# Tuning an antibody Fv against a coral-group acyl-CoA dehydrogenase family member 11

The surface in question spans a helix, several strands and the loops around them on acyl-CoA dehydrogenase family member 11 from Anthozoa, possibly just one domain of the protein. All structures here are predicted, and the binding outcomes are computed from them, not measured.

Target: MDTSEVRAEHKFDRIALDKYLARHLRGYPSNSNENLVVRQYRHGQSNPTFYMRKGSQEFVMRKKPPGKLLRHAHQVEREFDFTEALHKVGFPVATPLHLCQDVSVVGTEFYIMEHVQV

Starting Fv: VH: QVQLVQSGAEVKKPGSSVKVSCKASGGSVSNLIISWVRQAPGQGLEWMGGINLSSRAANYAQKFQGRVTITADESTSTAYMELSSLRSEDTAVYYCARVRIKQNPPALPLSIWFDIWGQGTTVTVSS VL: QSALTQPASVSASPGQSITISCTGTSSDIGDYGPASWYQQHPGKAPKLLIFDTSKRPSGVSHRFSGSKSGNTASLTISGLQAEDEADYYCASYDMNVELVFGTGTKVTVL

The predicted pose of the binder on its target:
């Protein structure tokens, strides 16, 4: 797995994220003694991408980068919607799980999908 | 390897329908995904829709919604495209193509491409 | 969205390099939809040249390369040869799961 610690410029409030996912993500462990594990993938620089694990559940988060919004900042919701549409018509894509447009959680919009091991 | 073989040329009158077949040979794949693409004389490629043969889930370009029906028979690895209410503007070569999808973990954008193409089926609609 | 925009034609002499652009609305090419590229000789079916922005399938000459800059995908043909005279199409997708081809580029070898 080609991941590292979360880069300083991409750090976000993990406690806020954990609480948010416990309320909104189906199957997400709540009140576990295990912490939300977050690691950042080394590639895909335009939209930061994170491997996440809580207990035995693994996820991928993709979010808009922090700071001044660029034209690419709107593409996260389009990407989620497109993946969801493909999934609904039976294409073999990772299951899209949740789209969050509330910037107060991690600073920018993001979406969650199932982790698919290659 | 895998080849896509299409049914033969058709000459049709306006208002009729045409049904073109596309058979995958050289193997049978339970997750075969086929798109239909047409090309009018002197014009570019135009995506019409596609189907996952195992789930039979189909999707259609908005332009053709209501006139095109895409079906499949997984047991014969064959997809079908039927275009109804034909007009002279529907004169074109109709191709089927195998769809590939790559979704790299951890979440690079989906890549979708057509790696194998049928030979094309000429449909002529004479007015 | 209706189509991806390509230049209508490009020409160059043998041995030269050419680049064909493919530009859609903001979401079609950038991070959402890696382009694929197809070569079509007259009377023949399209042939895949590039997938996933820059990857070549087995059997495609290394003279063909793909890249992306901003919201524009590009196909480069280096060392232009007479056999490269053909029509070239990019493809990607929009948010309604519509696969979309570019308008096409006729390459002429002078």

H: and L: mark heavy- and light-chain residues, and target residues have no prefix. Numbering runs sequentially along each chain. The starting Fv has no reliably modelled position on the target.

## 1. H:L108->R + L:Y32->L + L:V97->K

This design is predicted to bind more weakly than the start. It adds positive charges in CDR-H3 and CDR-L3 and removes an aromatic ring from CDR-L1. Neither version docks convincingly, so contacts cannot explain the drop.

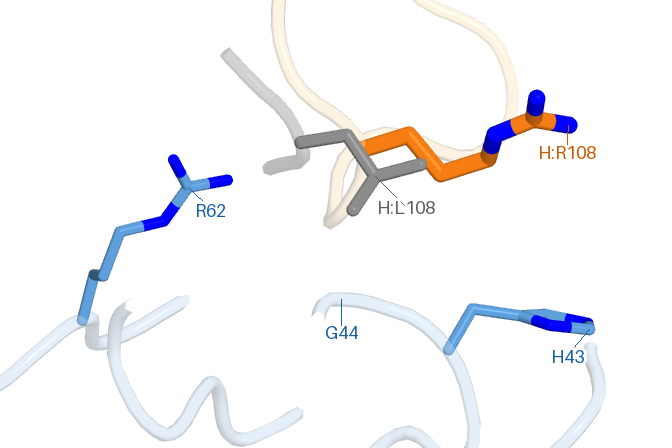
H:L108->R near target H43, G44 and R62, with the old side chain gray, the new one orange and target residues blue. Each close-up shows one of several predicted models, with close polar atoms joined by dashes; the text goes by what most predictions agree on, which may be fewer bonds.

## 2. H:I33->G + H:L110->R + L:Y32->L

Predicted binding is again weaker than for the start. Glycine strips a side chain from CDR-H1, and arginine puts a charge on a nonpolar CDR-H3 position. The placement remains too uncertain to blame any one replacement.

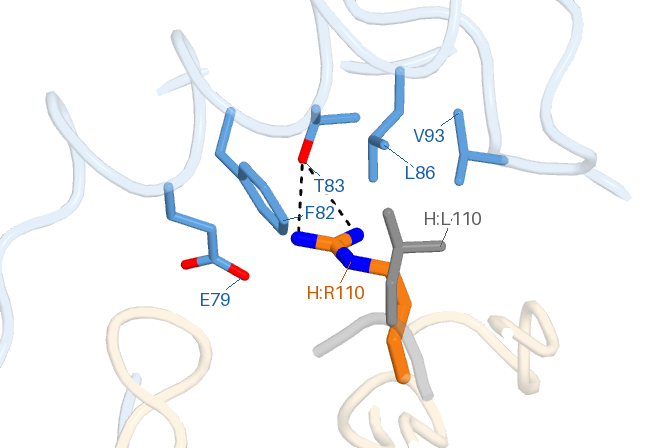
H:L110->R with target E79, F82, T83, L86 and V93.

## 3. H:P106->Y + H:L110->M + L:S27->R + L:D31->N

These replacements leave predicted binding about the same. Bulk at H:106 and a more positive CDR-L1 come with no dependable binding mode, so the start remains the best design so far.

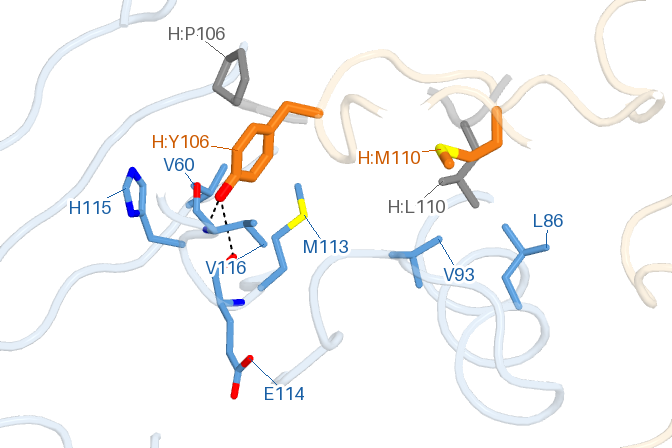
H:P106->Y and H:L110->M with target V60, L86, V93 and M113 through V116.

## 4. H:A107->L + H:L108->G + H:L110->I

The Fv is now predicted to bind far more tightly, and all three replacements carry forward. A defined interface appears. H:L107 lies against V60, R62, Y111 and M113 on the strands, and its backbone hydrogen-bonds to R62. H:I110 rests on F82, L86 and V93, while H:G108 makes no lasting contact.

Leucine plausibly fills nonpolar space that alanine cannot reach, and glycine may let CDR-H3 bend to meet both patches. Since the changes arrive together, their shares are unknown.

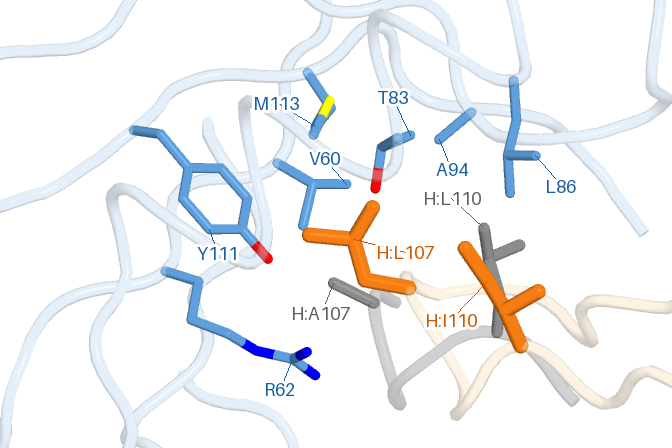
H:A107->L and H:L110->I with target V60, R62, T83, L86, A94, Y111 and M113.

## 5. H:S55->L + H:A57->K + H:I101->V + L:G30->N

This set is predicted to bind more tightly than design 4 and becomes the best design so far. H:V101 keeps the isoleucine's contact with F91 and adds P92. H:K57 leans on V89, as the alanine did. H:55 shifts from grazing V89 to grazing G90, and L:N30 just reaches Q75.

Elsewhere, H:V99 meets F91 and L:D31 forms a salt bridge with R78. A closer fit around F91 and the new charge pair could both help.

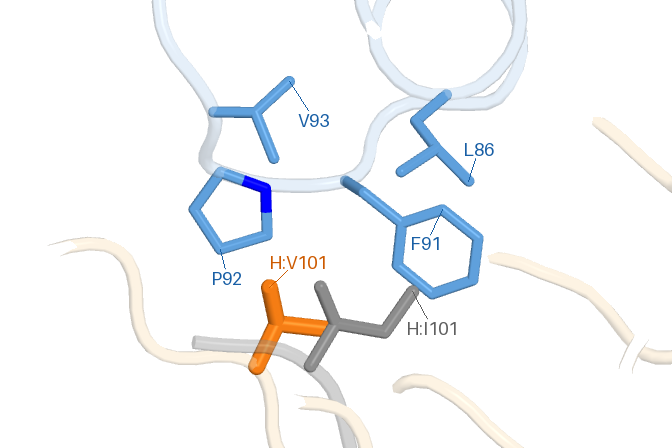
H:I101->V with target L86, F91, P92 and V93.

## 6. H:I33->V + H:A58->T + L:N30->L

Compared with design 5, this one is predicted to bind more weakly. H:I33 sits against F91, which the shorter valine only brushes. H:T58 skims V89 just as alanine does, and L:L30 loses the faint contact with Q75. The H:V99 contact with F91 and the L:D31 salt bridge also go. Thinner cover over the F91 ring is one reasonable explanation.

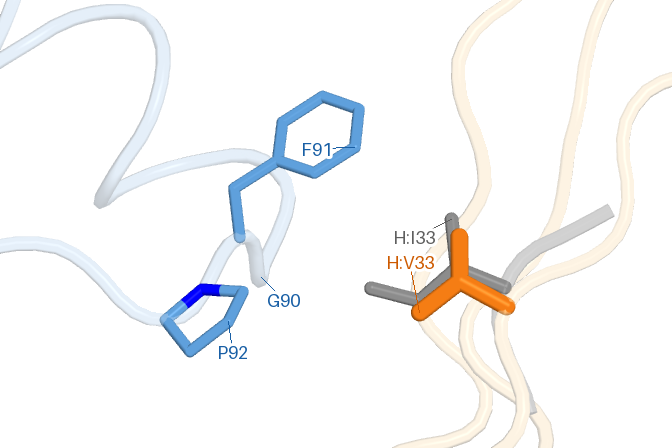
H:I33->V with target G90, F91 and P92.

## 7. H:L107->V + L:D28->N + L:N30->G + L:D31->E

The prediction is for weaker binding than design 5. H:V107 still touches V60, R62 and M113, but it loses Y111 and the backbone hydrogen bond to R62. L:E31 keeps its charge yet gives up the R78 salt bridge, merely grazing H72 and Q75. L:N28 and L:G30 lose their slight contacts, while H:I112 gains F91.

Valine may be too short for the strand patch, though the CDR-L1 changes could matter as much.

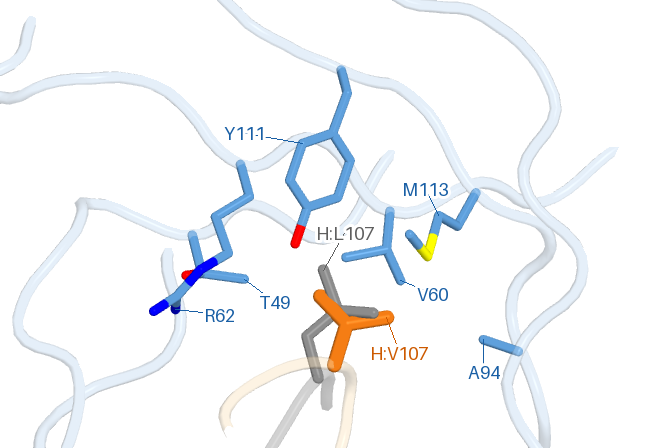
H:L107->V with target T49, V60, R62, A94, Y111 and M113.

## 8. H:V101->T + H:P106->V

This pair is predicted to bind far more weakly than design 5. H:T101 still meets F91 and P92, but brings a hydroxyl to a nonpolar spot. H:V106 keeps Y41 and loses M1.

The neighbors suffer too: H:P105 leaves V118, and H:L107 no longer packs against R62 or Y111, although H:I112 picks up F91. That spread suggests proline's rigid ring helps shape the loop tip, but the threonine may share the cost.

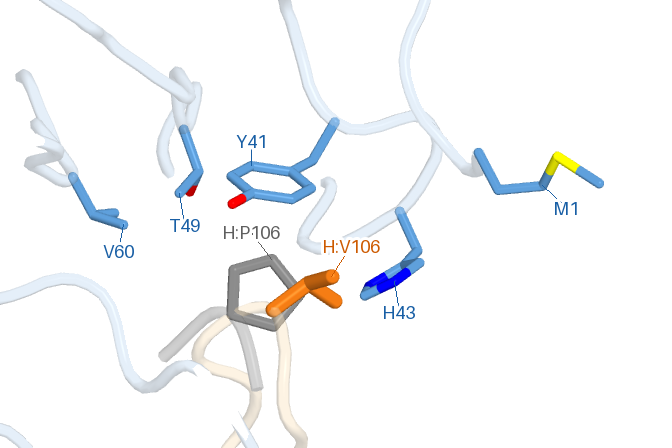
H:P106->V with target M1, Y41, H43, T49 and V60.

## 9. H:N52->H + L:Y93->E

Here too, predicted binding is far weaker than for design 5, and the model no longer places the Fv reliably. Beforehand, H:N52 lightly touches V89 and G90, and L:Y93 rests on F82. Histidine might crowd that target turn, and glutamate would put a charge against a phenyl ring. Without a trustworthy complex, both remain guesses.

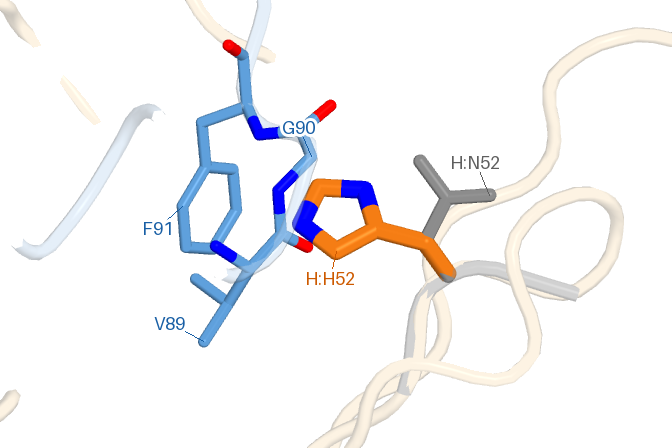
H:N52->H, with the variant laid onto the earlier design's pose, beside target V89, G90 and F91.

## 10. H:A58->T + L:Y93->I

This design is predicted to bind more tightly than design 5 and takes over as the best design so far. L:I93 keeps the contact with F82, so that position can do without an aromatic ring. H:T58 still only skims V89.

Around them, H:N52 and H:K57 settle against G90, H:I112 moves from L86 to F91, and H:V99 leaves F91. The gain may come from a slight reseating of the Fv. H:A58->T also appears in design 6, so it is no guarantee of improvement.

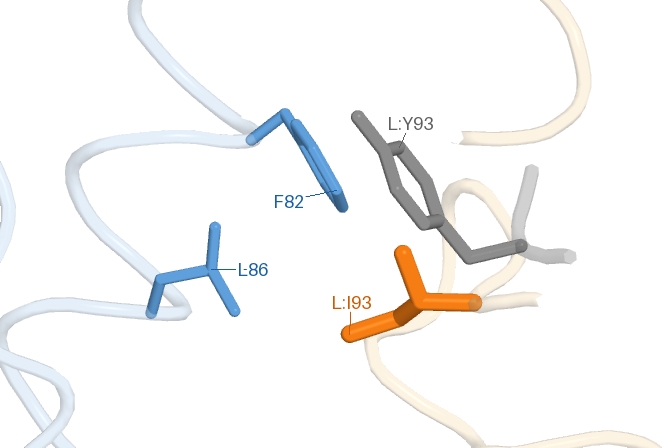
L:Y93->I with target F82 and L86.

## 11. H:V101->Y + H:P106->S + L:I93->L

Far weaker binding than design 10 is predicted, and the defined binding mode disappears. Every position changed here is in the interface: H:V101 on F91 and P92, L:I93 on F82, and H:P106 on M1, Y41 and T49, with a backbone hydrogen bond to R62.

Tyrosine may be too large, and serine too flexible and polar. As in design 8, H:101 and H:106 change together, so their effects cannot be separated.

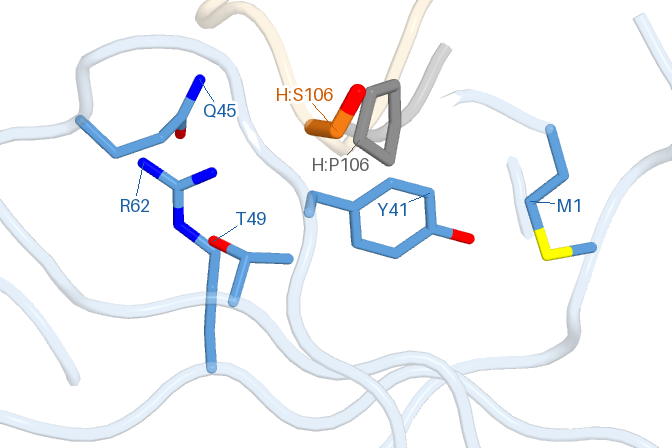
H:P106->S with target M1, Y41, Q45, T49 and R62.

## 12. H:P105->I + L:Y32->F

These replacements are predicted to make the Fv bind more weakly than design 10. H:105 trades V118 for M1, while L:32 stays clear of the target with either ring. New contacts, H:I33 with P92 and L:V97 with F91, do not compensate. Losing the proline may loosen the CDR-H3 tip.

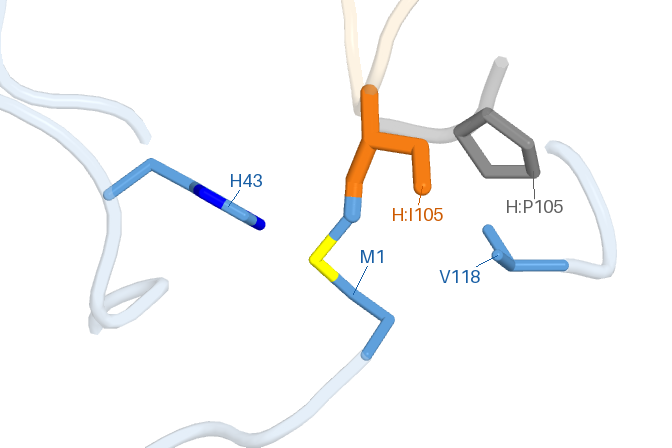
H:P105->I with target M1, H43 and V118.

## 13. H:F114->L + L:N30->F + L:N96->K

Predicted binding is essentially level with design 10, which stays the best design so far. None of the new side chains holds a contact, and L:30 loses its light touch on R78.

Nearby, L:Y32 comes onto R78, E79 and F82, while the L:D31 salt bridge and the H:I33 contact with F91 vanish. Gains and losses may cancel, which suggests that neither lost contact is indispensable.

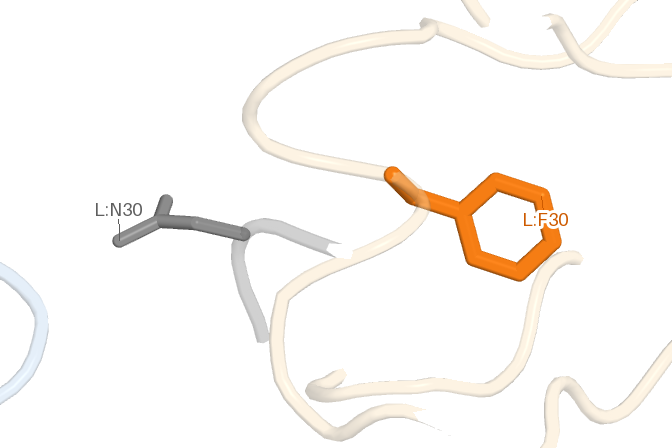
L:N30->F, with the old binder laid onto the new pose and no target residue close enough to draw.

## 14. H:R56->Q + L:Y32->F

This pair is predicted to bind about as tightly as design 10 and is not kept. Neither position has a steady contact before or after. Because L:Y32->F looks harmless here, H:P105->I is the likelier cause of the drop in design 12.

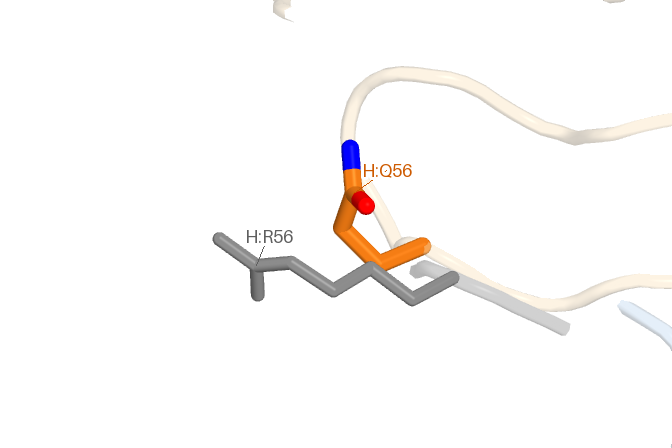
H:R56->Q, with no target residue close enough to draw.

## 15. H:N52->T + H:L55->R + H:L107->I

Against design 10, this variant is predicted to bind far more weakly. H:T52 stays against G90 but loses the asparagine's hydrogen bond to that residue's backbone. H:R55 only grazes G90, as leucine does. H:I107 keeps all of leucine's partners and the backbone bond to R62.

The missing hydrogen bond is the visible loss, but the contacts hardly explain a drop this large. The added charge or isoleucine's different branching may contribute.

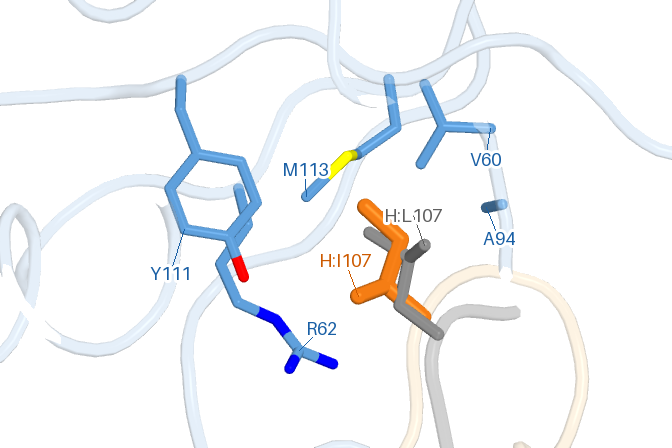
H:L107->I with target V60, R62, A94, Y111 and M113.

## What this target wants

Design 10 is the overall best, combining the replacements from designs 4, 5 and 10. It is predicted to bind far more tightly than the start, with moderate confidence in the modelled interface.

Final Fv: VH: QVQLVQSGAEVKKPGSSVKVSCKASGGSVSNLIISWVRQAPGQGLEWMGGINLSLRKTNYAQKFQGRVTITADESTSTAYMELSSLRSEDTAVYYCARVRVKQNPPLGPISIWFDIWGQGTTVTVSS VL: QSALTQPASVSASPGQSITISCTGTSSDINDYGPASWYQQHPGKAPKLLIFDTSKRPSGVSHRFSGSKSGNTASLTISGLQAEDEADYYCASIDMNVELVFGTGTKVTVL

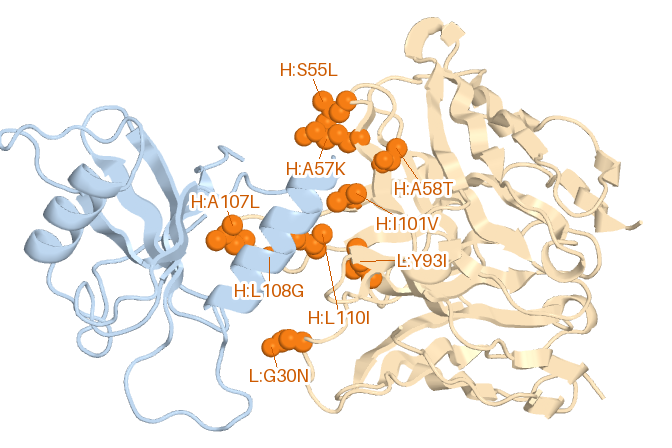
The whole final complex, with the target pale blue, the binder pale orange and side chains that differ from the start as orange spheres.

The predictions favor a largely nonpolar interface led by CDR-H3. On the strands, they favor leucine at H:107 against V60, R62, Y111 and M113, preceded by prolines at H:105 and H:106. Backbone hydrogen bonds tie H:106 and H:107 to R62, and H:Q103 bonds to the backbone of A94.

The helix and its following loop suit aliphatic side chains. H:I110 covers L86 and V93, while H:I33, H:V101 and H:I112 surround F91. L:I93, L:M95 and L:V97 gather on F82. At the edges, the model has H:N52 bonding to the G90 backbone and L:D28 and L:D31 pairing with R78, though the L:D31 bridge appears negotiable.

Most replacements come in groups, so the cautions are inferences. The predictions argue against removing the tip prolines, shortening or rebranching H:L107, replacing H:N52, putting polar or bulky groups at H:101, and placing a charge against F82. Changes at noncontacting positions such as H:56, H:114 and L:96 show no predicted benefit.